# Mutating a nanobody against a Ruminococcus CPCC family protein

The target was a CPCC family cysteine-rich protein from Ruminococcus.

Target sequence: MKVEKIQEYDIVKIKENGVVGTVVDIYSTKERKFYTVEDDARNADGGFDLYTCTEEQIEKVMNMEEMKCPCCGKRTVSEYDICDVCNWENDPVQLANPKLKGGANEMSLQEAIEAFKNGKEVK

Starting nanobody, numbered sequentially along the chain: EVQLQASGGGLVQAGGSLRLSCAASGRTSSIGAMAWFRQAPGKEREFVTAINWSDGSTSYTDSVKGRFTISRDNAKNTVYLEMNSLKPEDTAVYYCATAKAKILGDDVPDEFMDYWGQGTQVTVSS

The two are predicted to dock like this:
Amino acid sequence: MKVEKIQEYDIVKIKENGVVGTVVDIYSTKERKFYTVEDDARNADGGFDLYTCTEEQIEKVMNMEEMKCPCCGKRTVSEYDICDVCNWENDPVQLANPKLKGGANEMSLQEAIEAFKNGKEVK
Amino acid sequence: EVQLQASGGGLVQAGGSLRLSCAASGRTSSIGAMAWFRQAPGKEREFVTAINWSDGSTSYTDSVKGRFTISRDNAKNTVYLEMNSLKPEDTAVYYCATAKAKILGDDVPDEFMDYWGQGTQVTVSS
């Protein structure tokens, strides 16, 4: 595939820990570029974690079908992927109809979000 | 504001070991990472190693991997740098610094550090 340039406000994935975040600053030296990435998910304190990364630590998110898991928000999933954190299958019909039960998942998306929030099984 | 006190430098022969420490005081709740930098005579200050405060993950520049180890004691807000198999090219003033952001990769510009300690001299004779 072609080499992709990373720009401010691009969505990137941090390879080491799987965090998906937004490039909020690029600092260039003569030798290399450094990227500040803000985790899009809130941390335990209600804020957003920041990472200062070298270029090899990040990759641009290129798949238009890829999104954060609509149930837990903790992993990037494609259409019909099963999230490895919360077990929600990314069914586009249930995504469009959050109260719909009985798609790829027995629960509706609305029910699954509540179940995950309460430490219960998502199915 | 954070105050940093580095110590432990000295003169050693090549192949020897030293342990540096850096104690942080003041408003330490804002620390995301602590790092060591060094500046050899006639050279620019360069990144050596860092440790991320919340998860203890570490980064090292290539020239020190396998020889230097960074560690932390969160109860004392102190980091340590164990330097083994020292070489004359490790001769430098060593600085500790803090940043709000976590540090990933094998380098970080010193402009990203918020607070700096005074340096401690390490001299490695041949």

All structures and changes in binding described here came from prediction, not from experiment.

## Step 1: F112P

Relative to the starting design, F112P greatly weakened the predicted association with the target. In the binder's CDR3, F112 had rested against target Y27 and T52, whereas the proline variant could not be placed reliably. Proline offers little reach and restricts the backbone, and either could have been responsible.

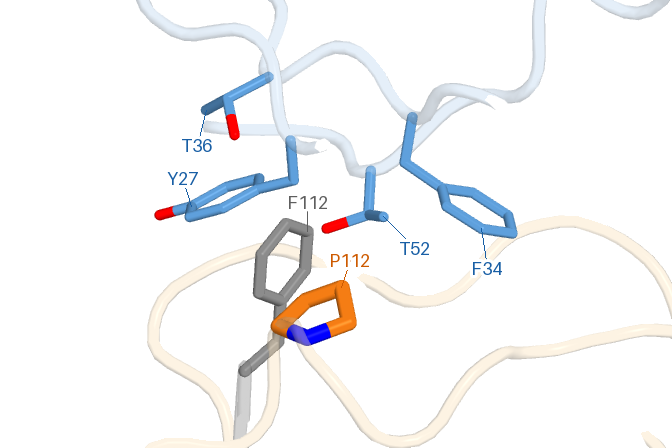
F112P beside target Y27, F34, T36 and T52, with the old side chain gray, the new one orange and target residues blue. The close-ups each come from a single predicted structure, whose polar contacts are dashed; some don't hold up in repeat predictions, and the text doesn't count them.

## Step 2: E111Y

The E111Y variant was predicted to leave the binder better able to bind the target. The CDR3 glutamate had hydrogen-bonded to target Y27. Tyrosine instead packed against Y27 and hydrogen-bonded to target D25, plausibly a better match for an aromatic ring next to an acid.

Binder L104 also gained a backbone hydrogen bond to target Q57 while losing contact with C53. Binder D106 was no longer near the like charge of target E56, and binder D107 came off target F34. This variant became the running best.

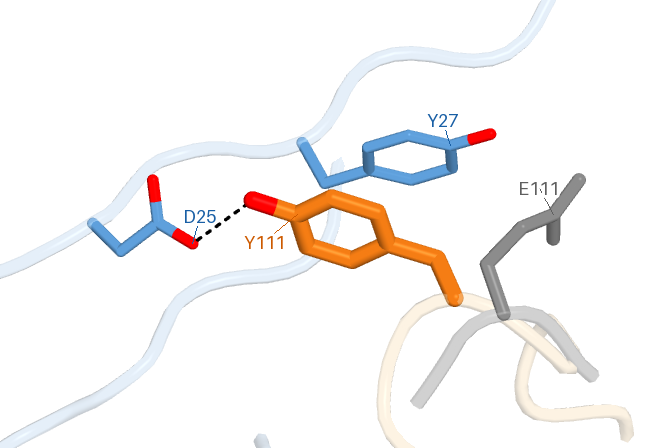
E111Y with target D25 and Y27.

## Step 3: F112L

Against the running best, F112L came out far worse in predicted binding. Binder F112 now lay against target Y27, F34 and T52, but leucine yielded no dependable model of the complex. A smaller side chain may have covered this patch too poorly to hold the loop in this design.

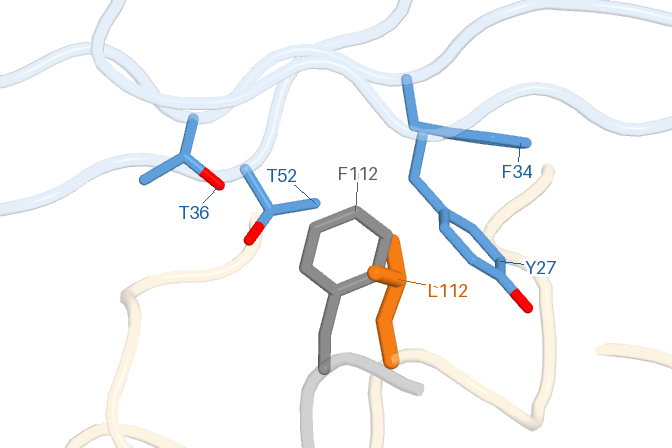
F112L with target Y27, F34, T36 and T52.

## Step 4: F112H

The F112H variant showed much poorer predicted binding. No credible arrangement emerged to replace the phenylalanine's contacts with target Y27, F34 and T52. Histidine keeps a flat ring but is smaller and more polar, so a ring alone was apparently insufficient.

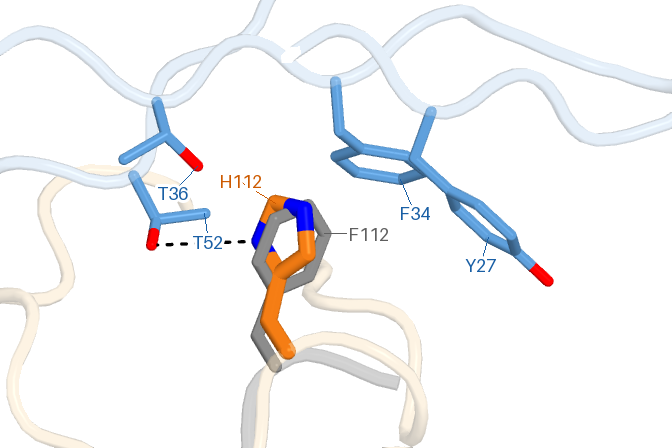
F112H with target Y27, F34, T36 and T52.

## Step 5: A101I

What A101I did to predicted binding was reduce it. The CDR3 alanine had sat against target L50 and Y51, while isoleucine kept L50 but exchanged Y51 for T52. The branched side chain may have fitted less comfortably there, despite offering more hydrophobic surface.

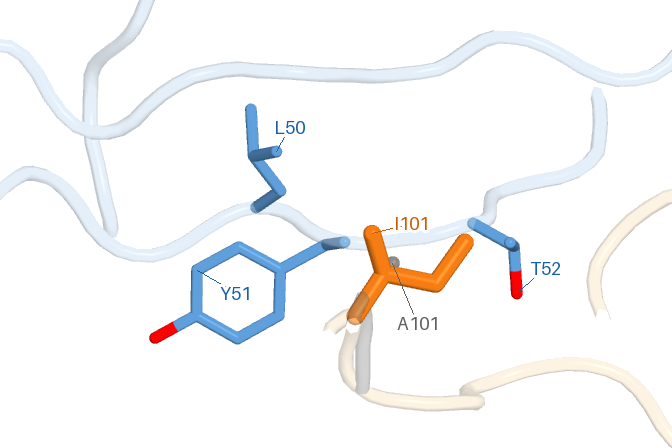
A101I with target L50, Y51 and T52.

## Step 6: Y111D

For the binder carrying Y111D, the modelled association was disfavored relative to the running best. Aspartate still touched target Y27 and hydrogen-bonded to it, but the tyrosine's bond to target D25 was gone, as was the backbone bond from binder L104 to target Q57.

Binder D107 gained a salt bridge with target R32 and contact with F34, evidently without making up the difference. Like the original glutamate, an acid probably made a poor neighbor for target D25.

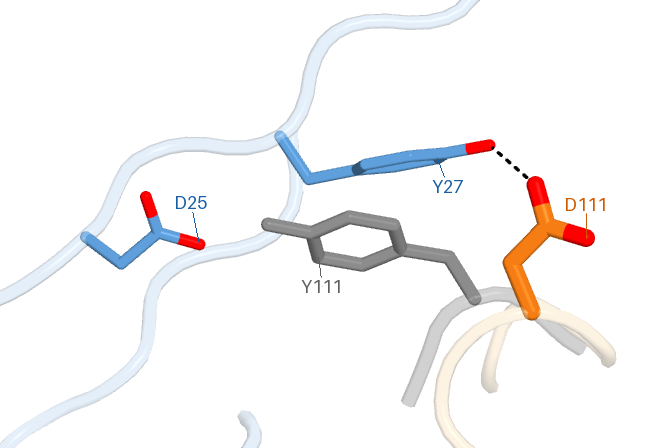
Y111D with target D25 and Y27.

## Step 7: L104S

Relative to the running best, L104S sharply weakened the predicted association. This CDR3 leucine had packed against target I14 and Y51, with backbone hydrogen bonds to T52 and Q57. With serine, the binder's position was too uncertain to read contacts from. Serine could in principle keep the backbone bonds, so its short side chain was the likelier problem.

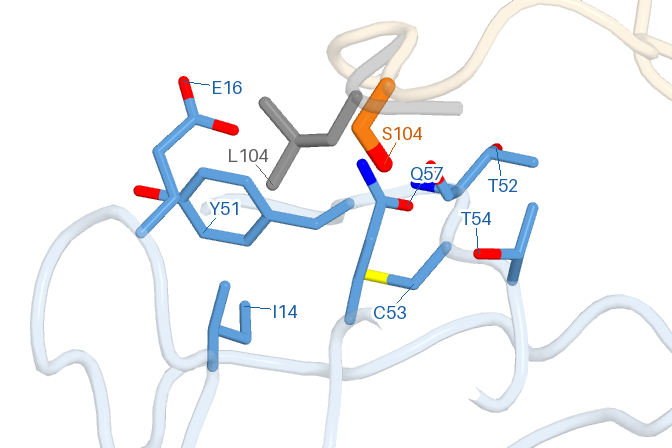
L104S laid onto the earlier design's pose, with target I14, E16, Y51, T52, C53, T54 and Q57.

## Step 8: L104F

The L104F variant was predicted to leave the binder far less able to bind. It too gave no trustworthy complex. The space that leucine occupied beside target I14 and Y51 may have been too tight for a rigid ring, which together with serine suggested a preference for intermediate size.

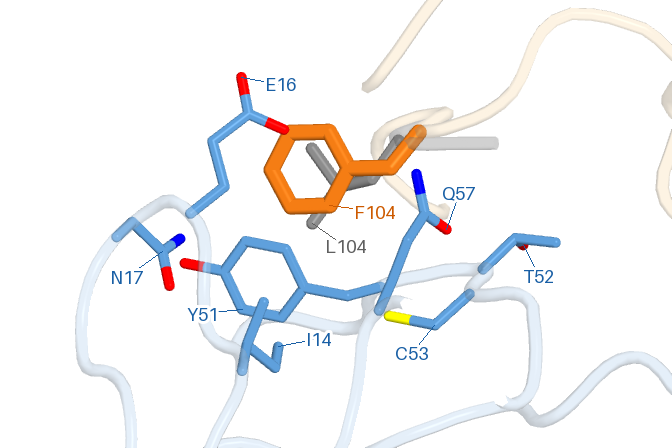
L104F with target I14, E16, N17, Y51, T52, C53 and Q57.

## Step 9: Y111W

Compared with the running best, Y111W was computed to bind far worse. Tyrosine had engaged both target D25 and Y27, whereas the tryptophan variant had no well-defined placement. Tryptophan is bulkier and holds its hydrogen-bond donor elsewhere, so it may have been unable to serve both partners.

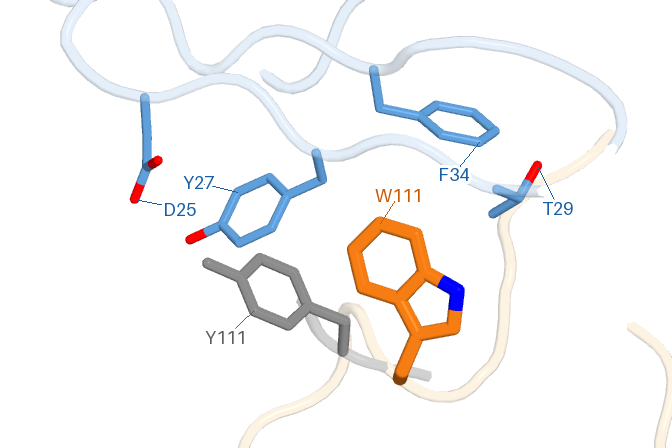
Y111W with target D25, Y27, T29 and F34.

## Step 10: G32A and G105P

The variant combining G32A and G105P showed better predicted binding. Binder position 32, in CDR1, had no lasting contact with the target before or after. In CDR3, G105 had made a backbone hydrogen bond to target Q57, and proline replaced it with packing against target F34, T52, C53 and T54. Binder V108 also reached target F34, while binder K102 lost its salt bridge with target D49.

Proline may have both added surface and stiffened the loop, and alanine may have steadied CDR1. Neither mutation was tested alone, so the gain belonged to the pair. Both were carried forward in the new running best.

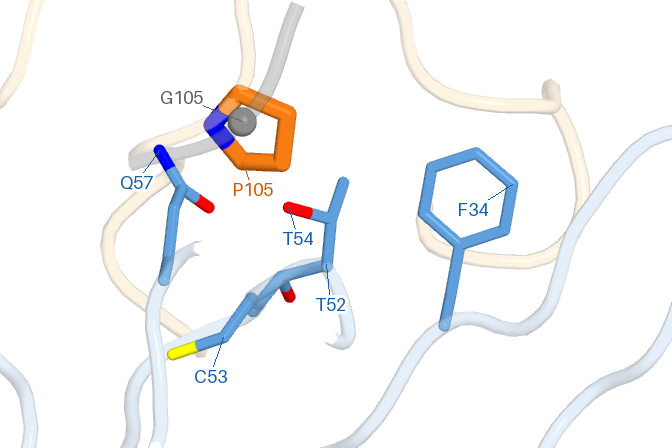
G105P with target F34, T52, C53, T54 and Q57.

## Step 11: F112L

What F112L did to predicted binding, relative to the new running best, was essentially nothing. Leucine kept contact with target Y27 and F34 but not T52, and binder Y111 lost its hydrogen bond to target D25.

The same mutation had been very damaging in step 3. Perhaps the design carrying A32 and P105 was anchored well enough to depend less on this side chain. F112 was retained.

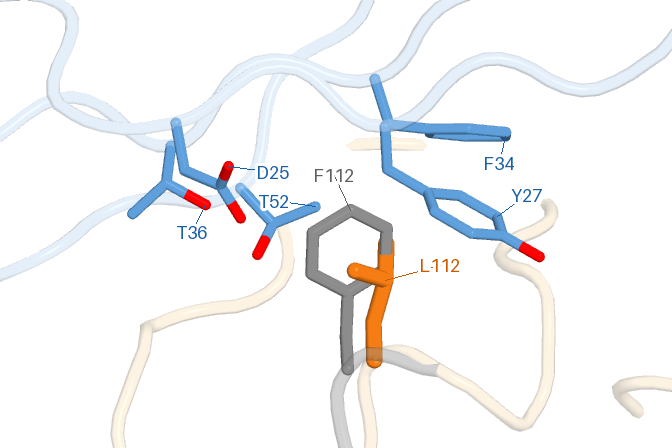
F112L with target D25, Y27, F34, T36 and T52.

## Step 12: F112E

For the binder carrying F112E, the predicted association was less favorable than for the running best. Glutamate touched and hydrogen-bonded to target Y27 and T52 but gave up F34, and binder Y111 again lost its bond to target D25. Binder K102 recovered its salt bridge with target D49, and binder P109 reached target T29.

Since leucine had been tolerated in this background, the likely cost was placing a charge against a largely nonpolar patch, which the new polar bonds did not repay.

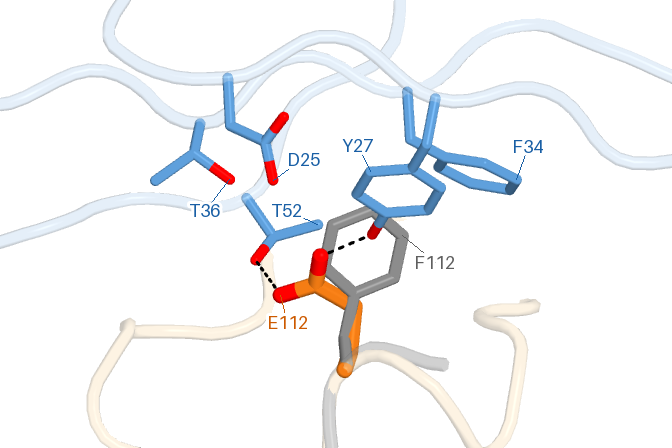
F112E with target D25, Y27, F34, T36 and T52.

## Step 13: L104Q

Relative to the running best, L104Q did not appreciably alter the predicted association. Leucine had packed against target I14, E16 and Y51, while glutamine lay against Y51, T52 and C53. The backbone bonds to target T52 and Q57 survived, and binder K102 regained its salt bridge with target D49.

Glutamine is close to leucine in size, so fit may have mattered more than hydrophobicity, although serine and phenylalanine had been tried in an earlier background. L104 stayed.

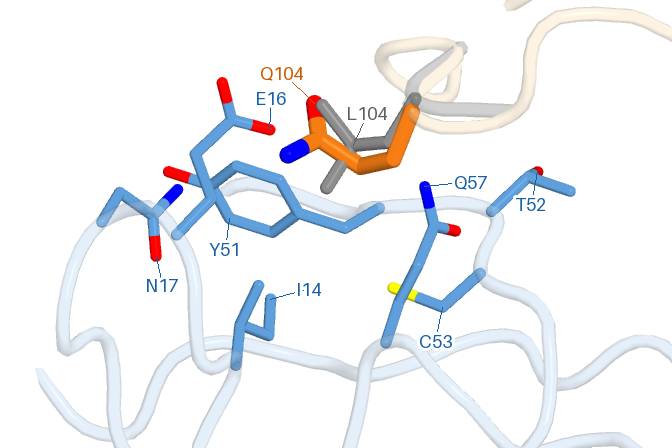
L104Q with target I14, E16, N17, Y51, T52, C53 and Q57.

## Step 14: Y111G

The Y111G variant was expected to leave the binder less able to bind the target. Glycine made no persistent contact, forfeiting both the hydrogen bond to target D25 and the packing on Y27. This supported the view that the tyrosine contributed directly, beyond removing the original negative charge.

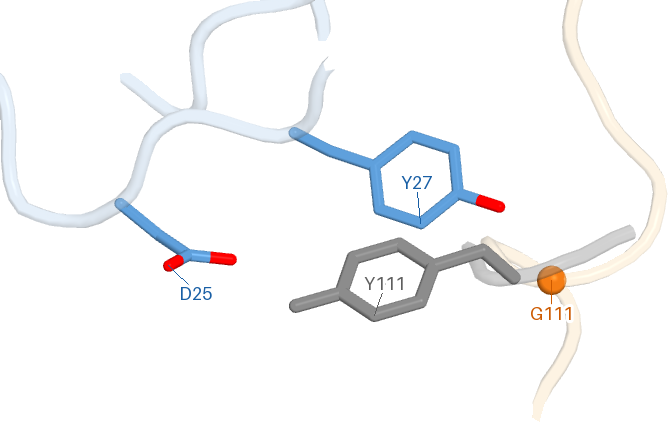
Y111G with target D25 and Y27.

## Step 15: D110E

Against the running best, D110E came out better in predicted binding. Neither residue at this CDR3 position held a stable contact with the target, so the contacts did not explain the gain. The mutation was kept.

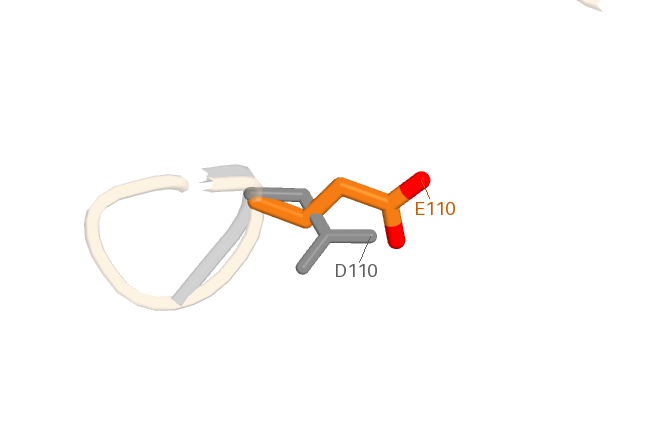
D110E, with no target residue close enough to be drawn.

## What the predictions favor

The best design overall carried G32A, G105P, D110E and E111Y. It was predicted to bind far better than the starting nanobody, with moderate confidence in the modelled interface.

Final sequence: EVQLQASGGGLVQAGGSLRLSCAASGRTSSIAAMAWFRQAPGKEREFVTAINWSDGSTSYTDSVKGRFTISRDNAKNTVYLEMNSLKPEDTAVYYCATAKAKILPDDVPEYFMDYWGQGTQVTVSS

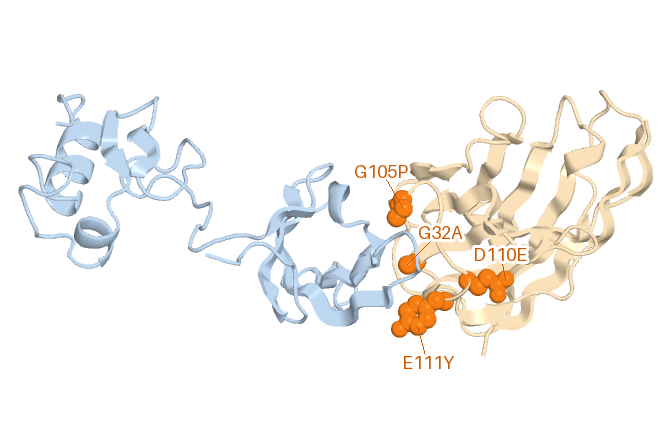
The whole final complex, with the target pale blue, the binder pale orange and side chains that differ from the start as orange spheres.

CDR3 carried the modelled interface. Binder K102 and L104 paired their backbones with the target strand at L50 and T52, and K102 also lay against target Y51. Along this stretch, the predictions favored a small residue at binder position 101 and a medium-sized one at 104, either leucine or, in the later background, glutamine.

Binder P105, V108, P109 and F112 together covered the patch around target Y27, F34 and T52. Proline at 105 was favored as part of a pair with A32. Position 112 preferred a hydrophobic side chain, most dependably phenylalanine, with leucine tolerated only after that pair was added. At 111, tyrosine did best, packing on target Y27 while bonding to D25. Glutamate was preferred to aspartate at 110, for no visible reason.

The predictions argued against isoleucine at binder position 101, very small or aromatic residues at 104, acids, glycine or tryptophan at 111, and proline, histidine or glutamate at 112. Salt bridges to target R32 and D49 appeared dispensable, as the best design had neither. Overall, the models favored close-fitting side chains around the target's aromatic residues, supported by backbone pairing with its strand.